Designing a minibinder against the esterase Rv1847/MT1895

The surface covered by this 66-residue minibinder is one flank of the bacterial esterase Rv1847/MT1895: an exposed strand, the helix beside it and the loops at one end. The binder's first strand pairs with the target strand while its sheet lies across the helix. All structures and binding effects here are computed, and experiments might show otherwise.

Target sequence: MGGLAAAASAAGIVNGGVYCTIIETLASVGGGVWFGDRGHVVGVNNNTDFLRAVREGSLRGVATPIHQGRSQQLWQVQITDEQDRLVARGQVRLQNLTADGAAKA

Starting binder: MRVELELKFDPKKNKFTIVAVYIDDEKDPKPFRFKFEEEDGNYFLLVYRLDKDGNFKLIRKFKFSQ

Here is the predicted structure of the unmutated complex.
């Protein structure tokens, strides 16, 4: 079973792969939105820490930029539970890829 | 800029569902629209952007499950 809740382990705890996916997605959405119609972004590094086991309730993921440059971006993402406790965090490095220069960097 | 994703646990199905996406505290802000899609047991977040002609175009599709 591959859903976010369905990715829970046999102990009923959301597994780390789910957090990695959420973190990559949030950073990519933010980076892609910021880069806009200049092209698209691809993730080139994802470093995620798993901090608290979660078995119940809602999750909230928040992505903010650390650096948004010409060639690359660095985003941080925090995932919290209903009590605003940090359950996972990560950093994602994105490579900006311009649409008009697809054949070159 | 600040991007938020709010997920709610469905205890009956032991699954998360997408509740909301915010950019700078604005839910589903123009020019963006977000849609949750379930396909073959996988969950996807679709991101659409309003183009100059007034049409929403799919710009990214993120897979949430294996």
């Amino acid at each position: 079973m591959g859903g976010l809740a369905a990715a829970a382990s046999a102990a009923g705890i959301v597994n780390g792969g789910v957090y990695c996916t959420i973190i990559e997605t949030l950073a990519s959405v933010g980076g892609g939105v910021w880069f806009g119609d200049r092209g698209h972004v691809v993730g080139v590094n994802n470093n995620t820490d798993f901090l608290r086991a979660v078995r119940e309730g809602s999750l909230r993921g928040v992505a903010t930029p650390i650096h948004q440059g010409r060639s690359q971006q660095l985003w941080q993402v925090q995932i919290t539970d209903e009590q605003d406790r940090l359950v996972a965090r990560g950093q994602v490095r994105l490579q900006n890829l311009t649409a008009d220069g697809a054949a070159k960097a | 800029m600040r991007v938020e994703l709010e997920l709610k646990f469905d205890p009956k199905k032991n699954k998360f569902t997408i509740v909301a996406v915010y950019i700078d505290d604005e839910k589903d802000p123009k020019p963006f629209r977000f849609k949750f899609e379930e396909e073959d047991g996988n969950y996807f977040l679709l991101v659409y952007r309003l183009d100059k002609d007034g049409n929403f175009k799919l710009i990214r599709k993120f897979k949430f499950s294996q």

1. The short version for P11->G: likely better binding. The binder's loop proline has no steady contact, whereas glycine makes a backbone hydrogen bond with target R55, and binder F9 picks up target I13. Glycine supplies the amide hydrogen proline lacks and probably lets the turn settle. This becomes the working design.

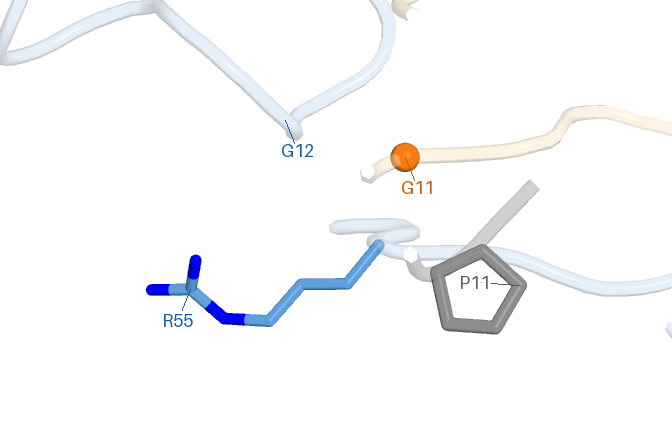
P11->G near target G12 and R55, with the old binder overlaid on the new pose; old side chains are gray, new ones orange and target residues blue. Each close-up shows one of several predicted models, with close polar atoms joined by dashes; the text counts only contacts that most of the models share.

2. Per the model, F64->Y probably leaves recognition of the target intact. Either ring, in the binder's tail, rests on target V18 and T21, and the hydroxyl finds no evident partner. F64 stays.

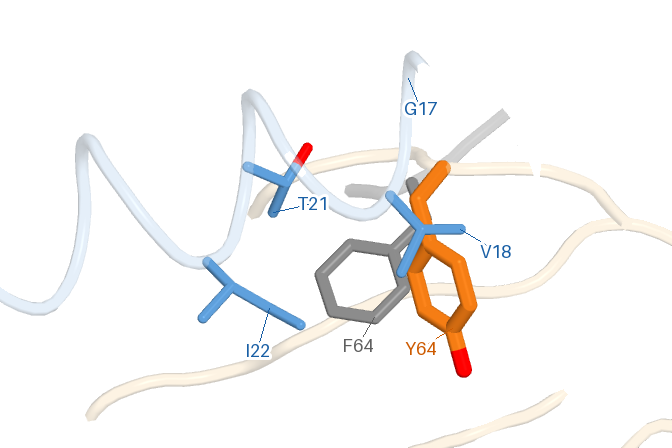
F64->Y beside target V18, T21 and I22.

3. With E6->Y, L7->Y, F9->H and F16->Y together, binding is expected to fall sharply, and no reliable pose emerges. Binder L7, F9 and F16 normally cover a hydrophobic patch including target V14, V18, I22 and L59. More polar rings may suit it poorly, though no single replacement can be blamed.

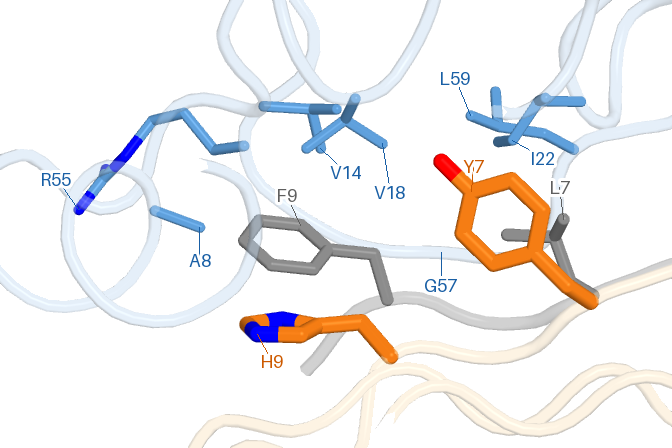
F9->H and L7->Y among target V14, I22, R55 and L59.

4. With L5->D, predicted binding comes out far weaker, and the model cannot place the binder confidently. The leucine sits mid-strand, packing against target L26 while its backbone pairs with target G61. Aspartate would bury a charge there, and it is also a poor strand former.

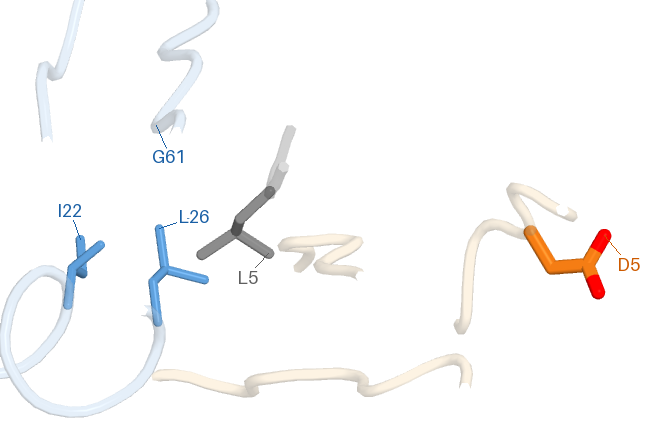
L5->D, overlaid on the earlier pose, near target I22, L26 and G61.

5. The short version for V3->Y with R60->Y: likely much worse binding, with no dependable pose. Binder V3 pairs with the backbone of target A63, and binder R60, on the fifth strand, hydrogen bonds to that of target V41. Crowding by tyrosine or loss of the arginine's bond could be responsible.

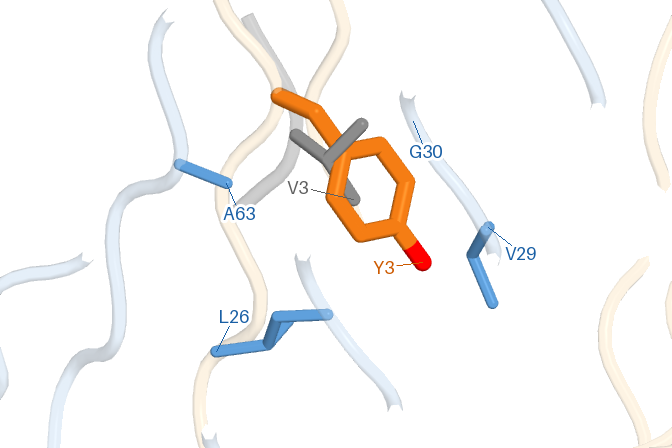
V3->Y beside target L26, V29 and A63.

6. Per the model, combining E4->A, G11->V, F34->S and S65->D probably impairs recognition. The binder shifts, losing the E4 salt bridge to target R60, the G11 bond to target R55 and the F34 packing on target V29. New contacts along the helix apparently do not compensate.

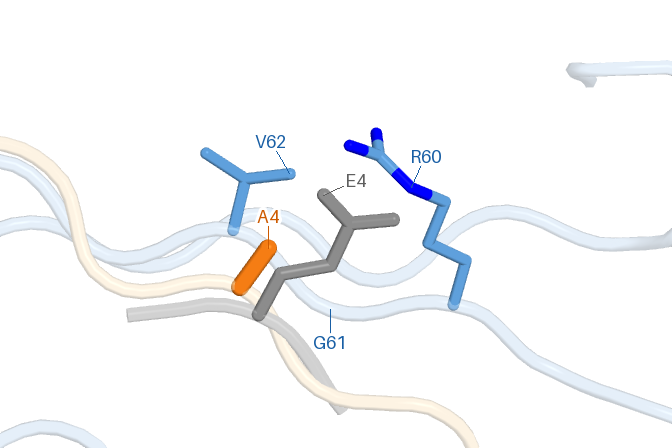
E4->A facing target R60, G61 and V62.

7. For the candidate carrying R2->W, L5->R, F9->A and F16->S, binding is expected to drop steeply, and its placement is uncertain. A charge replaces the leucine against target L26, and the rings covering target V14 disappear. Either could plausibly undo the interface.

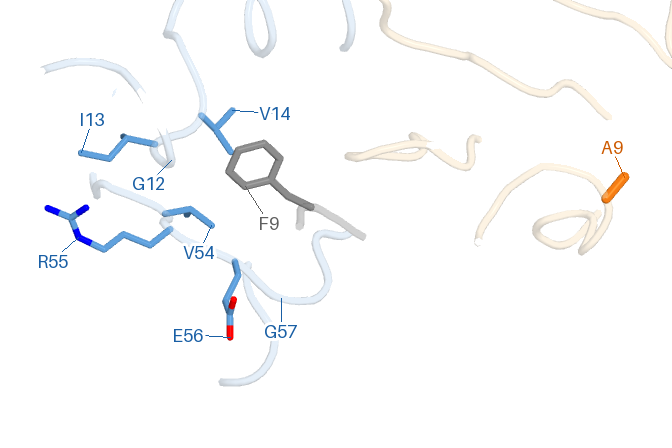
F9->A, overlaid on the earlier pose, near target I13, V14 and R55.

8. With L5->F, F16->A, F34->Y and S65->A, modelled binding comes out weaker. Binder F5 keeps target L26 and reaches V29, but the pose moves. Binder A16 meets target I22 instead of V14 and V18, and binder F9 leaves target G12 and I13. Poorer coverage of that loop may be the cost.

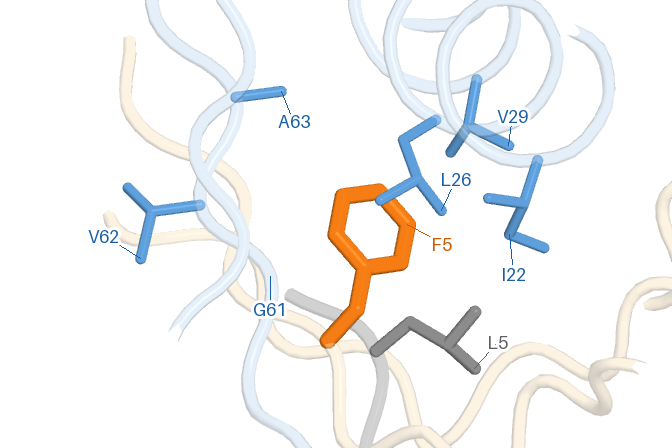
L5->F among target I22, L26 and V29.

9. The short version for G11->N: likely worse binding. Asparagine hydrogen bonds to target E56, but the backbone bond to target R55 goes, as does binder F9's contact with target I13. The turn seems to benefit more from glycine's flexibility than from an extra polar contact.

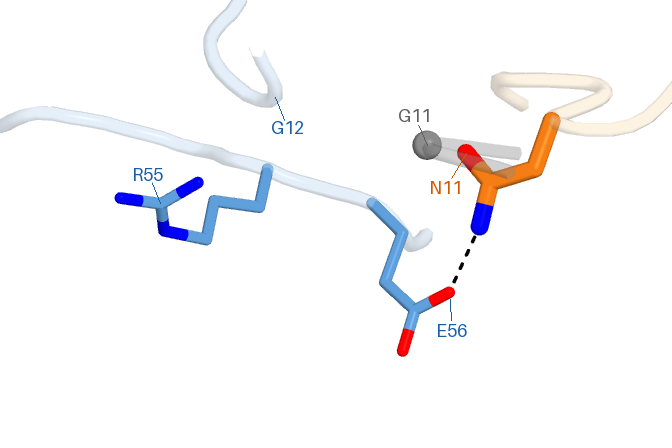
G11->N beside target R55 and E56.

10. Per the model, E4->S with F64->S probably leaves recognition unchanged. The salt bridge to target R60 is lost, while binder S64 still touches target V18 and gains a backbone hydrogen bond to T21. Neither original side chain looks essential, although losses and gains may cancel. The working design stays as it is.

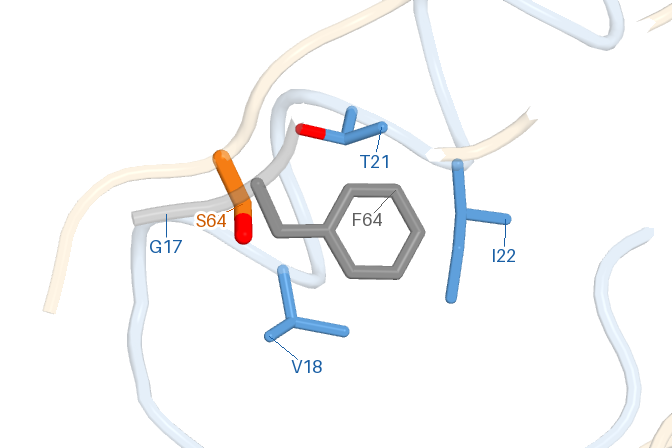
F64->S near target V18 and T21.

11. Once F9->P, L45->I, V47->E and F64->A are introduced, binding is expected to decrease greatly, and no convincing pose remains. Proline removes binder F9's ring and cannot donate a backbone hydrogen bond where it pairs with target G57. Binder E47 also brings charge near target V29. Both are plausible causes.

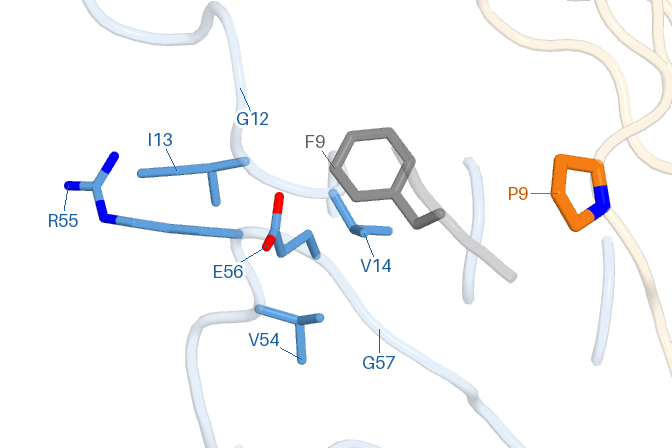
F9->P, overlaid on the earlier pose, near target V14, R55 and G57.

12. With N14->R and F62->R, predicted binding comes out stronger. On the binder's fifth strand, F62 merely lies against target T21, E24 and T25; arginine keeps T21 and forms a salt bridge with E24. Binder R14 grazes the target's A10 to G12 loop, where asparagine had no steady contact. The charge pairing is the more obvious explanation, but it is not isolated. Both replacements enter the working design.

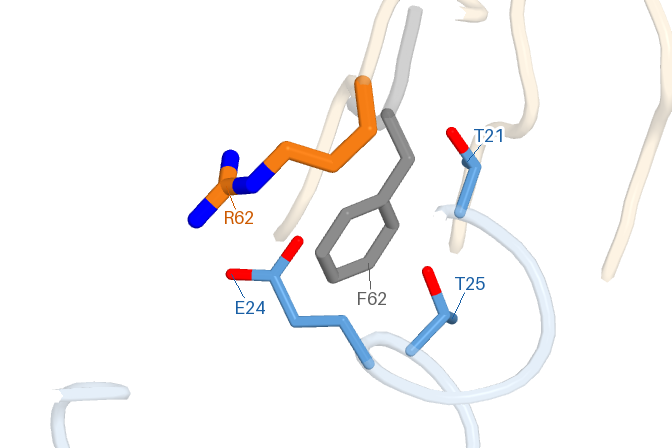
F62->R beside target T21, E24 and T25.

13. The short version for L5->R with F9->E: likely far worse binding, without a trustworthy pose. Two hydrophobic residues on the binder's pairing strand become charged, opposite target L26 and V14. Any attraction between the glutamate and target R55 seems insufficient.

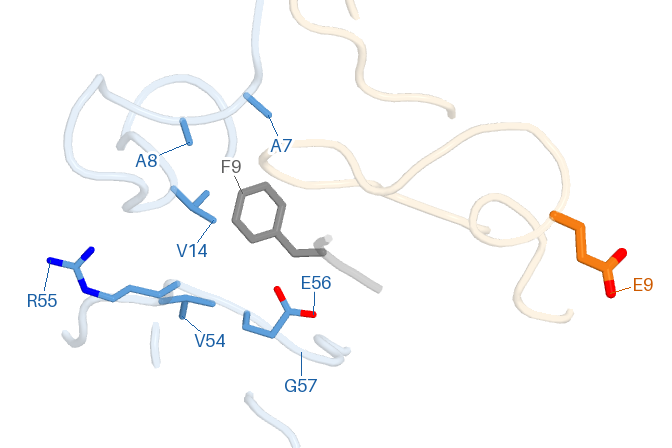
F9->E, overlaid on the earlier pose, near target V14, R55 and E56.

14. Per the model, E6->Q, K12->R, R14->Q and F34->L together probably impair recognition. Binder positions 6 and 12 remain marginal, and Q14 settles against target G12. The clearest loss is at binder position 34, where leucine no longer packs against target V29, suggesting that the ring's reach matters.

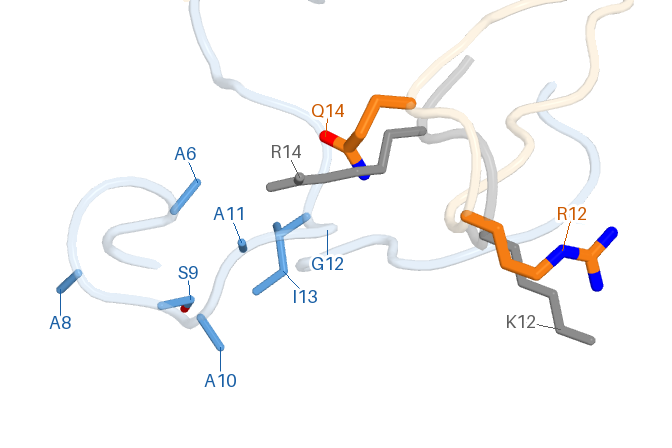
R14->Q and K12->R near target A10, A11 and G12.

15. Given L5->F, K8->R, F16->I and Q66->R, binding is expected to decrease substantially. Binder F5 retains target L26, I16 keeps target V18 but loses V14, and the arginines gain nothing. The pose again shifts with a ring at position 5 and a smaller residue at 16, though their effects cannot be separated.

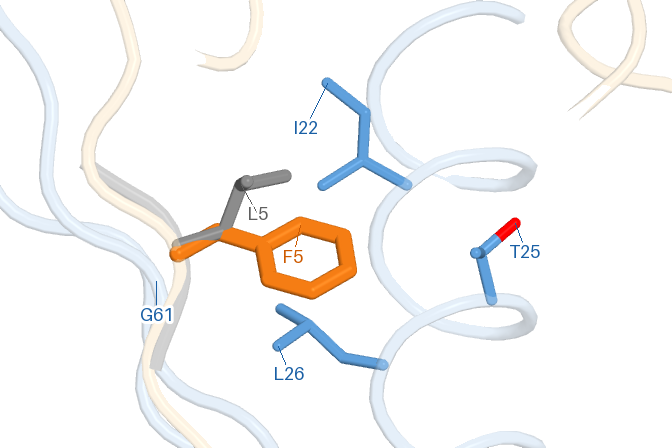
L5->F against target I22, T25 and L26.

16. With R2->M, F32->H, G41->P and R62->A, computed binding comes out much weaker. Binder M2 keeps target V62 and T64 and removes a like-charge approach to target R60. However, binder H32 loses target V29 and V33, and A62 loses the salt bridge to target E24, which probably outweighs that relief. Binder position 41 has no steady contact either way.

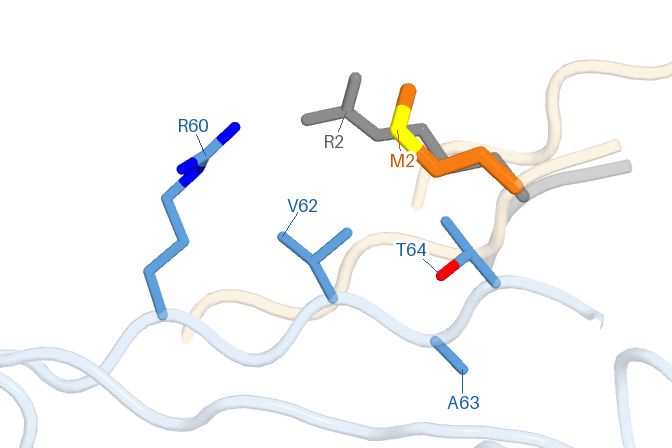
R2->M near target R60, V62 and T64.

17. The short version for V3->L, E6->D, F9->W and Q66->N: likely much better binding. Binder L3 keeps valine's backbone pairing and adds packing on target L26 and V29. D6 forms a salt bridge with target R60, which E6 only brushed. W9 preserves the ring's contacts and adds hydrogen bonds to the backbone of target G12 and R55; unlike phenylalanine, its ring carries a donor. N66 stays peripheral, while binder R14 now bonds to the backbone of target A11 and I13. The credit cannot be divided, and all four join the working design.

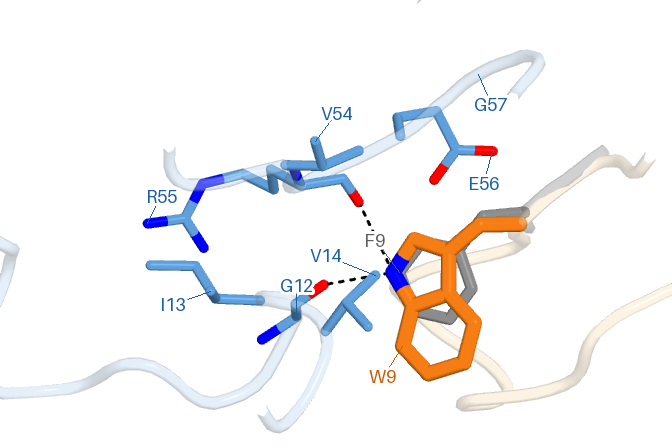
F9->W among target G12, V14, R55 and G57.

18. Per the model, R2->T, W9->M, F34->V and F36->Y together probably impair recognition severely, leaving no credible pose. Methionine lacks tryptophan's ring and donor, valine shortens the binder's reach toward target T25 and V29, and tyrosine adds a hydroxyl near target I22. Any of these could contribute.

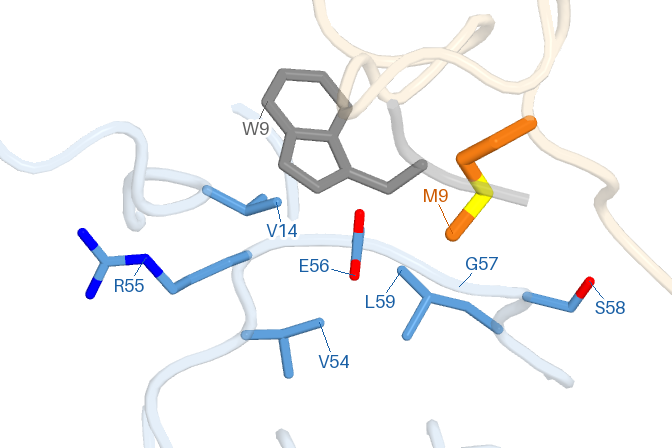
W9->M near target V14, R55 and G57.

The best design overall is candidate 17, predicted to bind far better than the start and with a confidently modelled interface. It carries V3->L, E6->D, F9->W, P11->G, N14->R, F62->R and Q66->N.

Final binder: MRLELDLKWDGKKRKFTIVAVYIDDEKDPKPFRFKFEEEDGNYFLLVYRLDKDGNFKLIRKRKFSN

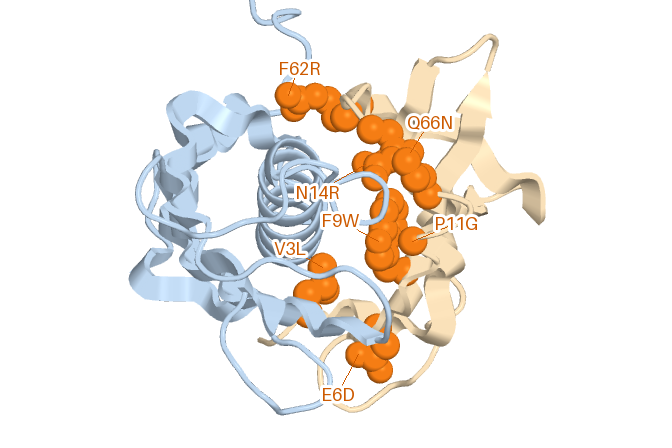
The final complex, with the target pale blue, the binder pale orange and side chains that differ from the start as orange spheres.

The predictions favor a binder whose positions 3, 5, 7 and 9 pair with the backbone of target A63, G61, L59 and G57. They favor leucine at 3 and 5 against target L26, tryptophan at 9 by target V14 and R55, and glycine in the turn at 11. The best design also keeps phenylalanines at 16, 32 and 34 over target V14, V18, V29 and V33. Its charges sit at the margins: binder E4 and D6 meet target R60, binder R60 and R62 meet target E24, and binder R14 reaches the backbone of the target's loop. Binder position 64 appears tolerant.

The predictions disfavor charge at binder position 5 and proline or asparagine at 11. Smaller or charged residues at 9, a ring at 3 or 5, and loss of the phenylalanines over the helix also look unwise, though that evidence comes only from combined replacements.